Q: The target is an AMIN domain-containing protein from bacteria, possibly a single domain of it: MMARFLGAALLCTLTLTGAQSAVAQSMEDEVKDMSWIGFQQFKEVSRVLVRTTEPVKYKVDTSKPNLVTLILENVNVPLKNNTRQLDTRFFDSPVRYIQPKVIEGPSPSVRIDIYLRRQVPFKEVQNDNVLSLDFQRQ

The starting minibinder is: QTVFEKKKEKNLELFNLLGDLDGDKEKEREAIRLYKEVKEMAAKPDPEETEEEKEGRHAIKGQLKAVENYVEELKKSQ

The two are predicted to dock like this:
Amino acid sequence: MMARFLGAALLCTLTLTGAQSAVAQSMEDEVKDMSWIGFQQFKEVSRVLVRTTEPVKYKVDTSKPNLVTLILENVNVPLKNNTRQLDTRFFDSPVRYIQPKVIEGPSPSVRIDIYLRRQVPFKEVQNDNVLSLDFQRQ
Amino acid sequence: QTVFEKKKEKNLELFNLLGDLDGDKEKEREAIRLYKEVKEMAAKPDPEETEEEKEGRHAIKGQLKAVENYVEELKKSQ
């Protein structure tokens, strides 16, 4: 019986959906890793810095007094100790505490709350894989 | 300079170095050494330690804990 060669077999080939979605995600929304988060104290600035595996998209929220929230988009924290609070009170810094937290979801985010003793100016700088917020010490 | 102030200074030196590694293997080895030194310093109470100094020493221990896994990864890459 030759009833099996119905072009039906060639139609669909699913050529379709899955491959397209995977490629799009790989090129644009690939999840990066936060390698570590740290604090540096210089003569004129206190720096909160984050190292990632690749440059990341981020947002900064200053809507609350004495709090700067840094949000890293499409970022995981593979080393769980990088979600521990950093206590910076003893470095003579306007920065008191740094609290990272992973925000779960289909696109993970990292929220980093930077608690200040007082409002101070700061500058955002991202060079390659290092994102920093440089707080004026006063 | 007090003993506690020396601990704070060494802890800051460690974190400044961790922020400036750039894949430099010599800096990585120094960060590993300095981590160990700061950890040992923070484990010991200061002579006649005040409550404020005790809280500061615990804060240093917390910061060391936060980077512990990263330092272990550096050790593996040596």
């Amino acid at each position: 019986m030759m009833a099996r060669f119905l072009g039906a077999a060639l139609l669909c080939t699913l050529t379709l959906t899955g491959a397209q979605s995977a490629v799009a995600q790989s090129m644009e929304d690939e999840v990066k890793d936060m390698s570590w988060i740290g604090f540096q104290q210089f003569k004129e600035v206190s720096r909160v810095l984050v190292r990632t595996t690749e440059p990341v998209k981020y947002k900064v929220d200053t809507s609350k007094p004495n709090l700067v929230t840094l949000i890293l988009e499409n970022v995981n924290v593979p080393l769980k100790n990088n979600t521990r609070q950093l206590d910076t009170r003893f470095f003579d810094s306007p920065v008191r505490y740094i609290q990272p937290k992973v925000i779960e979801g289909p696109s993970p985010s990292v929220r980093i709350d930077i608690y200040l003793r007082r409002q101070v100016p700061f500058k955002e700088v991202q060079n390659d894989n290092v994102l920093s917020l440089d707080f004026q010490r006063q | 300079q007090t003993v506690f102030e020396k601990k704070k200074e060494k802890n800051l030196e460690l974190f400044n170095l961790l922020g400036d590694l750039d894949g430099d293997k010599e800096k990585e080895r120094e960060a590993i050494r300095l981590y160990k030194e700061v950890k040992e310093m923070a484990a010991k109470p200061d002579p006649e330690e005040t409550e404020e100094e005790k809280e500061g020493r615990h804060a240093i221990k917390g910061q060391l804990k936060a980077v512990e896994n990263y330092v272990e990864e550096l050790k593996k890459s040596q």

A: Every structure and effect described here comes from computational prediction, and none has been measured.

Q: The first round swaps K65I and V67D into the binder's third helix. Briefly, what is the predicted binding consequence?

A: A large improvement. K65 lay against target R84 and made a backbone hydrogen bond to target N81, whereas I65 has no lasting contact. V67 only grazed target I37, but D67 forms a salt bridge with target R84. Binder F15 also gains target F39 and F91. The charge pairing may help, though neither swap is isolated. This becomes the parent sequence, the best design so far, on which further swaps are made and judged.

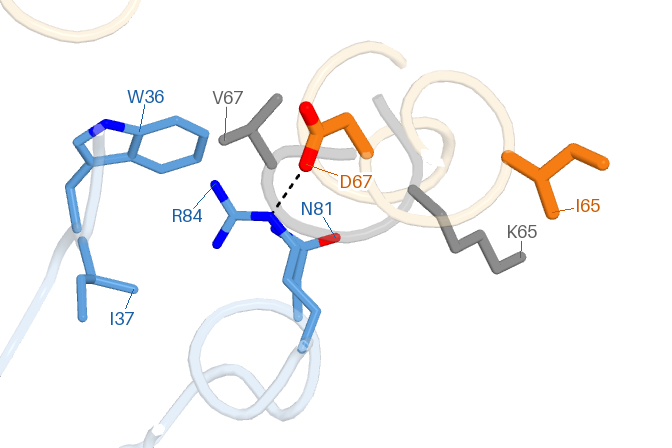
K65I and V67D near target W36, I37, N81 and R84, with old side chains gray, new ones orange and target residues blue. Each close-up shows one of several predicted models, with close polar atoms joined by dashes; only those that persist from model to model count as bonds in the text.

Q: How would you characterise the impact of Y70M, further along that helix, on the bound state?

A: It is predicted to be destabilised, so the tyrosine stays. Both side chains rest against target W36. A flat ring probably fits tryptophan better than flexible methionine does.

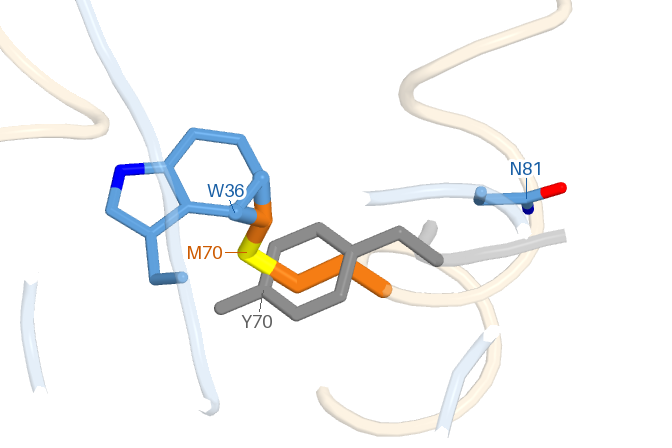
Y70M with target W36 and N81.

Q: Does G56D, also in the third helix, compromise recognition of the target?

A: Yes, severely in the model, and it is dropped. G56 just brushes target F90, while D56 finds no stable partner and the binder shifts position. There may be little room for a charged side chain so near that ring.

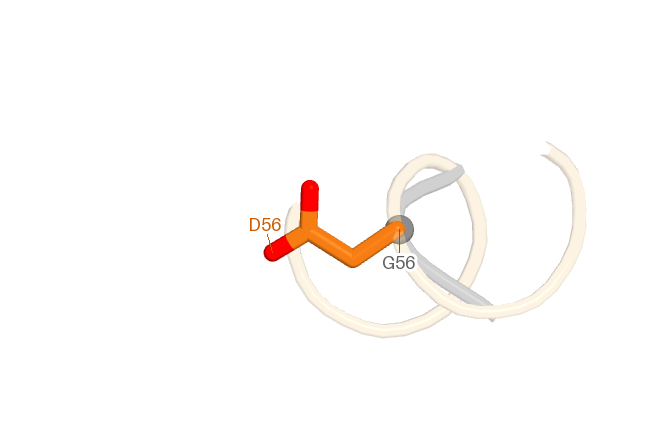
G56D, with the old binder overlaid on the new pose and no target residue close enough to draw.

Q: What's the verdict on K8V in the first helix?

A: Favourable: predicted binding improves. Lysine touched target F90, and valine reaches both F90 and F91. A compact, uncharged side chain seems to suit these phenylalanines. V8 joins the parent sequence.

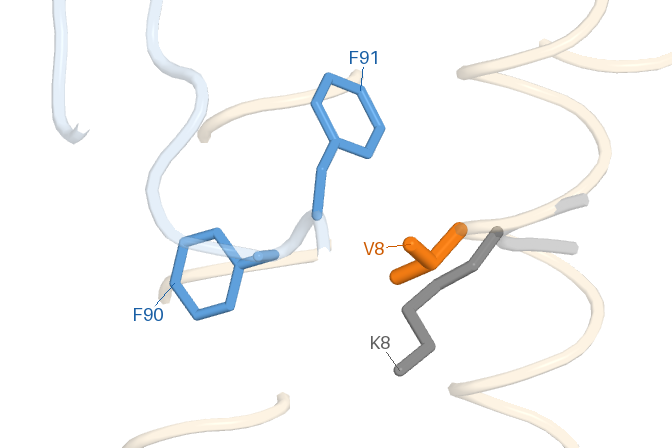
K8V with target F90 and F91.

Q: Sum up the expected binding consequence of F15G with L18P, both in the first helix.

A: A steep decline. F15 sat against target F39 and F91, and L18 against target W36, but the variant cannot be placed reliably on the target. Glycine removes a hydrophobic ring and proline disrupts helical hydrogen bonding, so either could be responsible. Neither is kept.

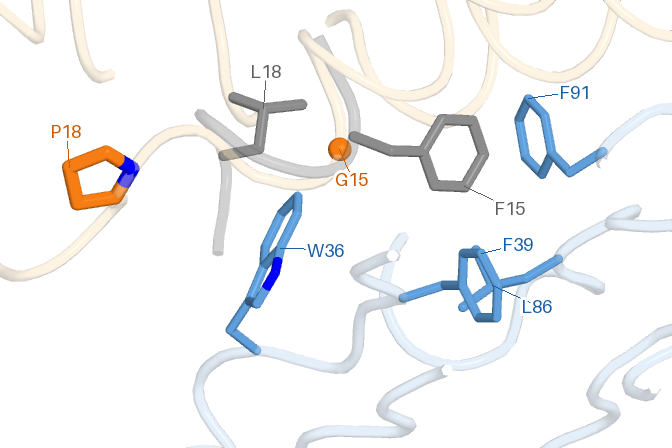
F15G and L18P, with the variant overlaid on the earlier pose, near target W36, F39, L86 and F91.

Q: How does Q63Y, in the third helix, affect the bound state?

A: The model has it strongly destabilised, and glutamine stays. Q63 lay against target L86. Tyrosine instead touches target D87 and F91 and hydrogen bonds to the D87 backbone. Binder I65 now engages target N81 and R84, and binder D67 trades its R84 salt bridge for a hydrogen bond to target W36. Binder A66 loses R84 too. The bulky ring may force a poorer fit despite the new contacts.

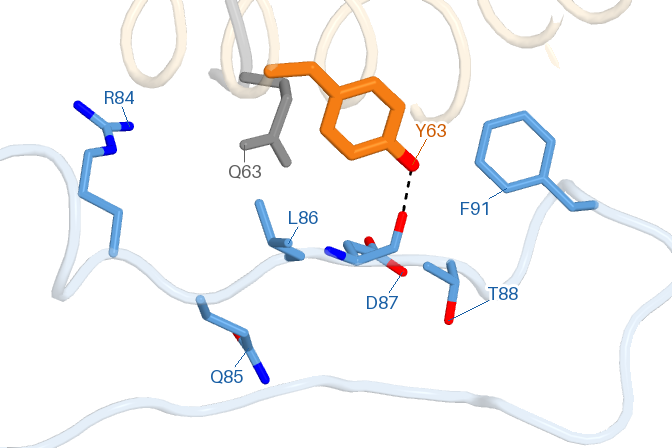
Q63Y with target R84, L86, D87 and F91.

Q: Do F4Q and L12R, in the first helix, compromise recognition?

A: Yes, the predicted loss is large, and both are discarded. F4 covered target F90, and L12 nestled among target F39, Q41 and F91. The variant has no dependable binding position. Polar side chains plausibly suit this aromatic patch poorly, but the swaps' effects cannot be separated.

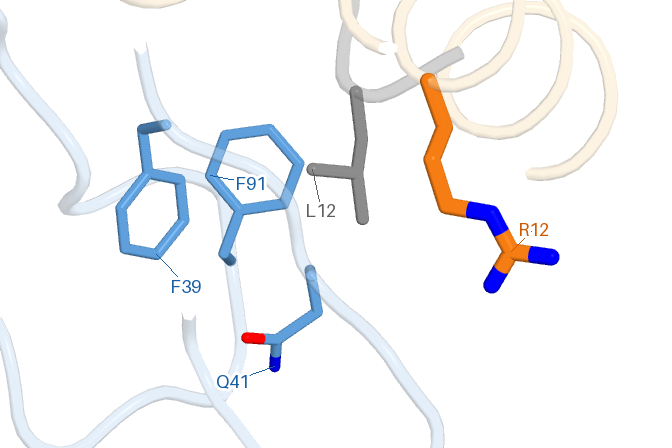
L12R with target F39, Q41 and F91.

Q: What's the verdict on Q63L?

A: Neutral, with predicted binding about the same, so the parent sequence stands. Leucine keeps glutamine's contact with target L86 and adds target F91. Binder F15 picks up target W36, and binder I65 engages target N81 and R84. As with tyrosine, binder A66 loses R84 and the D67 salt bridge goes. Those losses alone therefore don't explain Q63Y, where size seems a likelier cause.

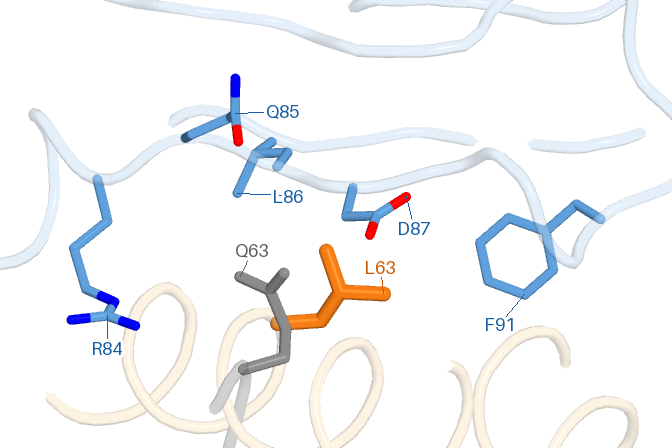
Q63L with target R84, L86, D87 and F91.

Q: In brief, what is predicted for N16Q in the first helix with D67A in the third?

A: A large decline, and neither is retained. Q16 preserves asparagine's backbone-mediated hydrogen bonds with target Q40 and Q41. A67 gives up the salt bridge to target R84 and only skims target W36. Binder Q63 and A66 lose target L86 and R84 respectively, while binder G62 and I65 find new backbone hydrogen bonds. Losing aspartate may unsettle the third helix, but Q63L tolerated a broken bridge, and N16Q could contribute.

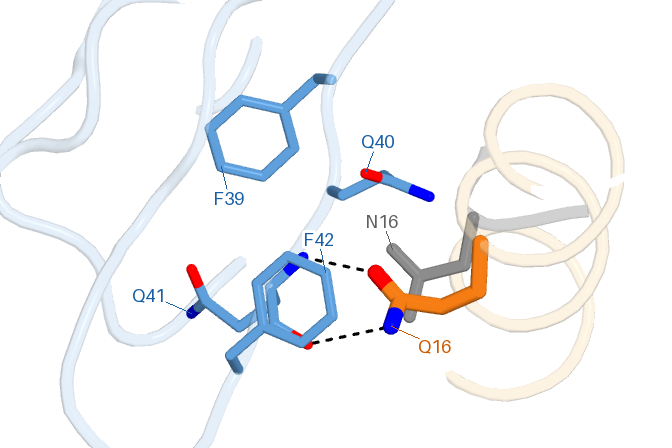
N16Q with target F39, Q40, Q41 and F42.

Q: How would you characterise the bound state with V3P, near the start of the first helix, plus Y70F?

A: It is predicted to be stabilised, and both enter the parent sequence. Neither valine nor proline at position 3 holds on to the target, and F70 meets target W36 as tyrosine did. Binder Q63 gains a hydrogen bond to the backbone of target Q85. The swapped residues' own contacts don't explain the gain.

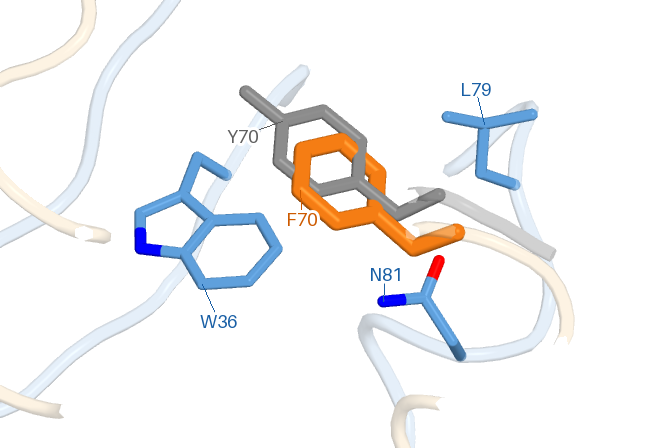
Y70F with target W36, L79 and N81.

Q: Does F15L compromise recognition?

A: No, it is essentially unaffected in the model, and F15 stays. Leucine keeps target F91 but loses target F39. Binder G19, A59 and I65 gain contacts with target Q40, D87 and N81 respectively, while binder N11, D22 and Q63 lose links to target F91, R51 and Q85. A sizeable hydrophobic side chain appears sufficient here.

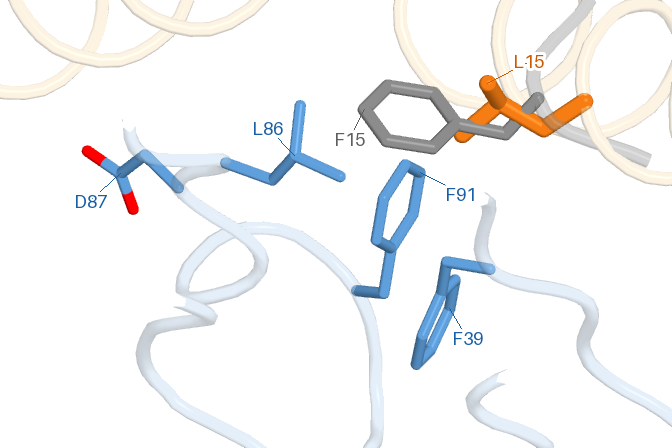
F15L with target F39, L86, D87 and F91.

Q: What's the verdict on E55R in the third helix?

A: Very unfavourable, with much weaker predicted binding, so it is left out. E55 forms a salt bridge with target R89 and leans on target F90. Arginine keeps neither, and binder Q63 loses its bond to target Q85. The reversal probably turns attraction to R89 into repulsion.

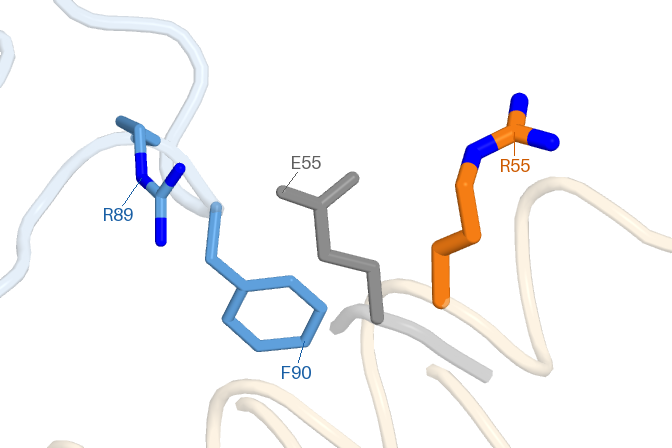
E55R with target R89 and F90.

Q: Briefly, what binding consequence is expected from the reversion F70Y?

A: Essentially none, and F70 remains. Either ring lies against target W36, so the hydroxyl seems unimportant. This points to V3P as the source of the earlier gain, perhaps because proline fits well at the start of a helix.

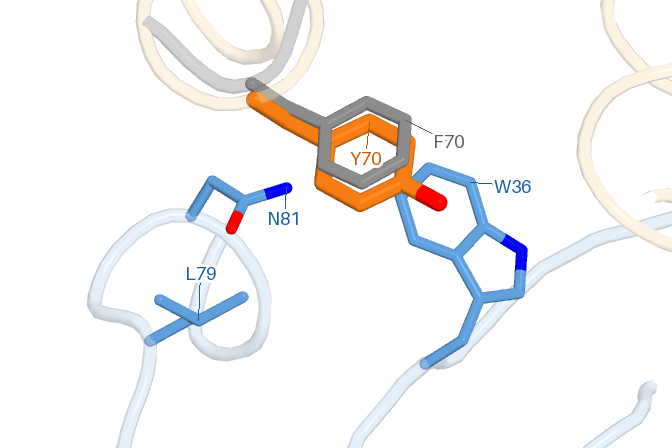
F70Y with target W36, L79 and N81.

Q: What do N11D, in the first helix, and F70I do to the bound state?

A: They greatly destabilise it in the prediction, and both are dropped. N11 rested on target F91, which aspartate scarcely reaches. I70 still touches target W36, but without a ring. Binder D22, E55 and Q63 lose links to target R51, F90 and Q85 respectively. Charge beside F91 and a poorer fit to W36 are both possible causes.

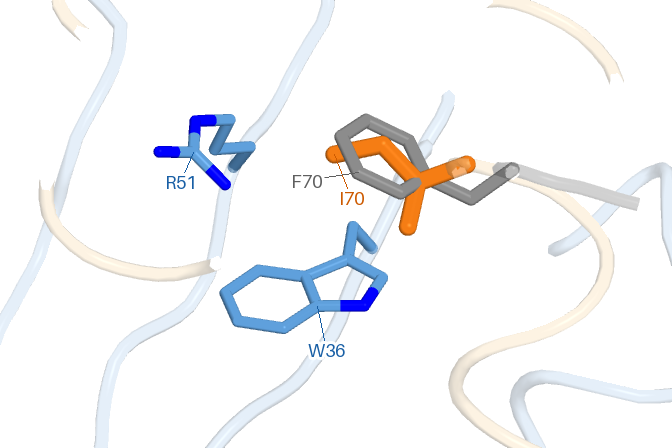
F70I, with the old binder overlaid on the new pose, near target W36 and R51.

Q: Does E55N with F70Y compromise recognition?

A: Yes, heavily by prediction, so the parent sequence is unchanged. Y70 maintains contact with target W36, but N55 loses target R89 and F90, and the bond from binder Q63 to target Q85 disappears. Since F70Y alone is neutral, E55N is the likely cause. Even an uncharged replacement falls short, suggesting that glutamate's charge and reach both matter.

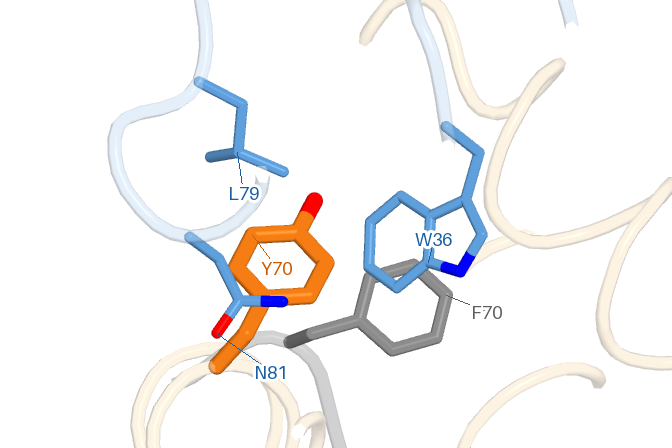
F70Y with target W36, L79 and N81.

Q: What's the verdict on L12Y?

A: Strongly unfavourable for predicted binding, and leucine stays. L12 contacts target F39, Q41 and F91, whereas tyrosine keeps only F91. Binder V8 and N11 lose F91 as well. The larger ring probably doesn't fit the space and displaces its neighbours.

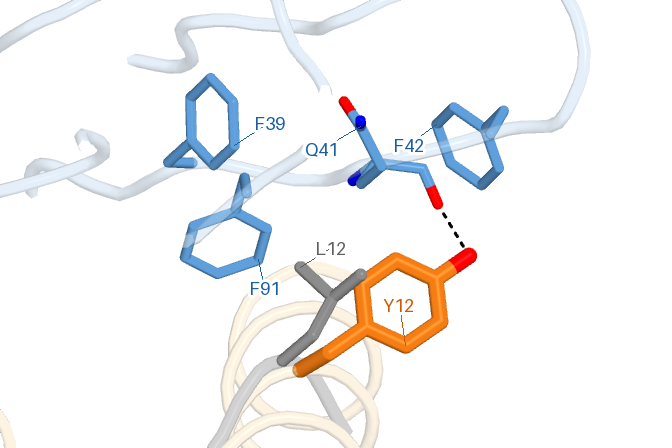
L12Y with target F39, Q41, F42 and F91.

Q: Which design is best overall?

A: The one carrying V3P, K8V, K65I, V67D and Y70F. It is predicted to bind far better than the starting design, with a confidently modelled interface: QTPFEKKVEKNLELFNLLGDLDGDKEKEREAIRLYKEVKEMAAKPDPEETEEEKEGRHAIKGQLIADENFVEELKKSQ

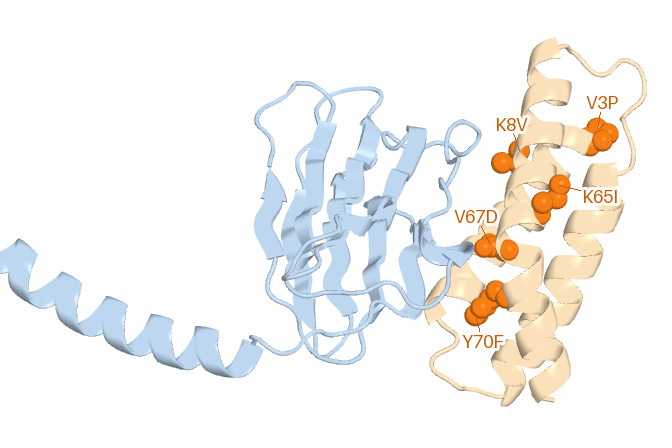
The final complex, with the target pale blue, the binder pale orange and side chains that differ from the start as orange spheres.

Q: What does this target want from a binder?

A: The predictions favour hydrophobic cover for target F39, F90 and F91, supplied by binder F4, V8, L12 and F15 in the first helix and A59 in the third. Valine beats lysine at binder position 8, leucine beats tyrosine at 12, and either phenylalanine or leucine serves at 15. Target W36 is met by binder L18 and position 70, where an aromatic ring is preferred.

Acidic binder residues pair with the target's arginines: E55 with R89, D67 with R84, and the loop residue D22 with R51. E55 has the clearest support. Binder N16 hydrogen bonds with target Q40 and Q41. Binder position 63, beside target L86, accepts glutamine or leucine, and proline at 3 appears to help indirectly.

The predictions disfavour tyrosine at binder positions 12 and 63, aspartate in place of G56, and arginine or asparagine in place of E55. On the weaker evidence of paired swaps, they also disfavour added charge against the aromatic patch and helix-breaking residues in the middle of the first helix.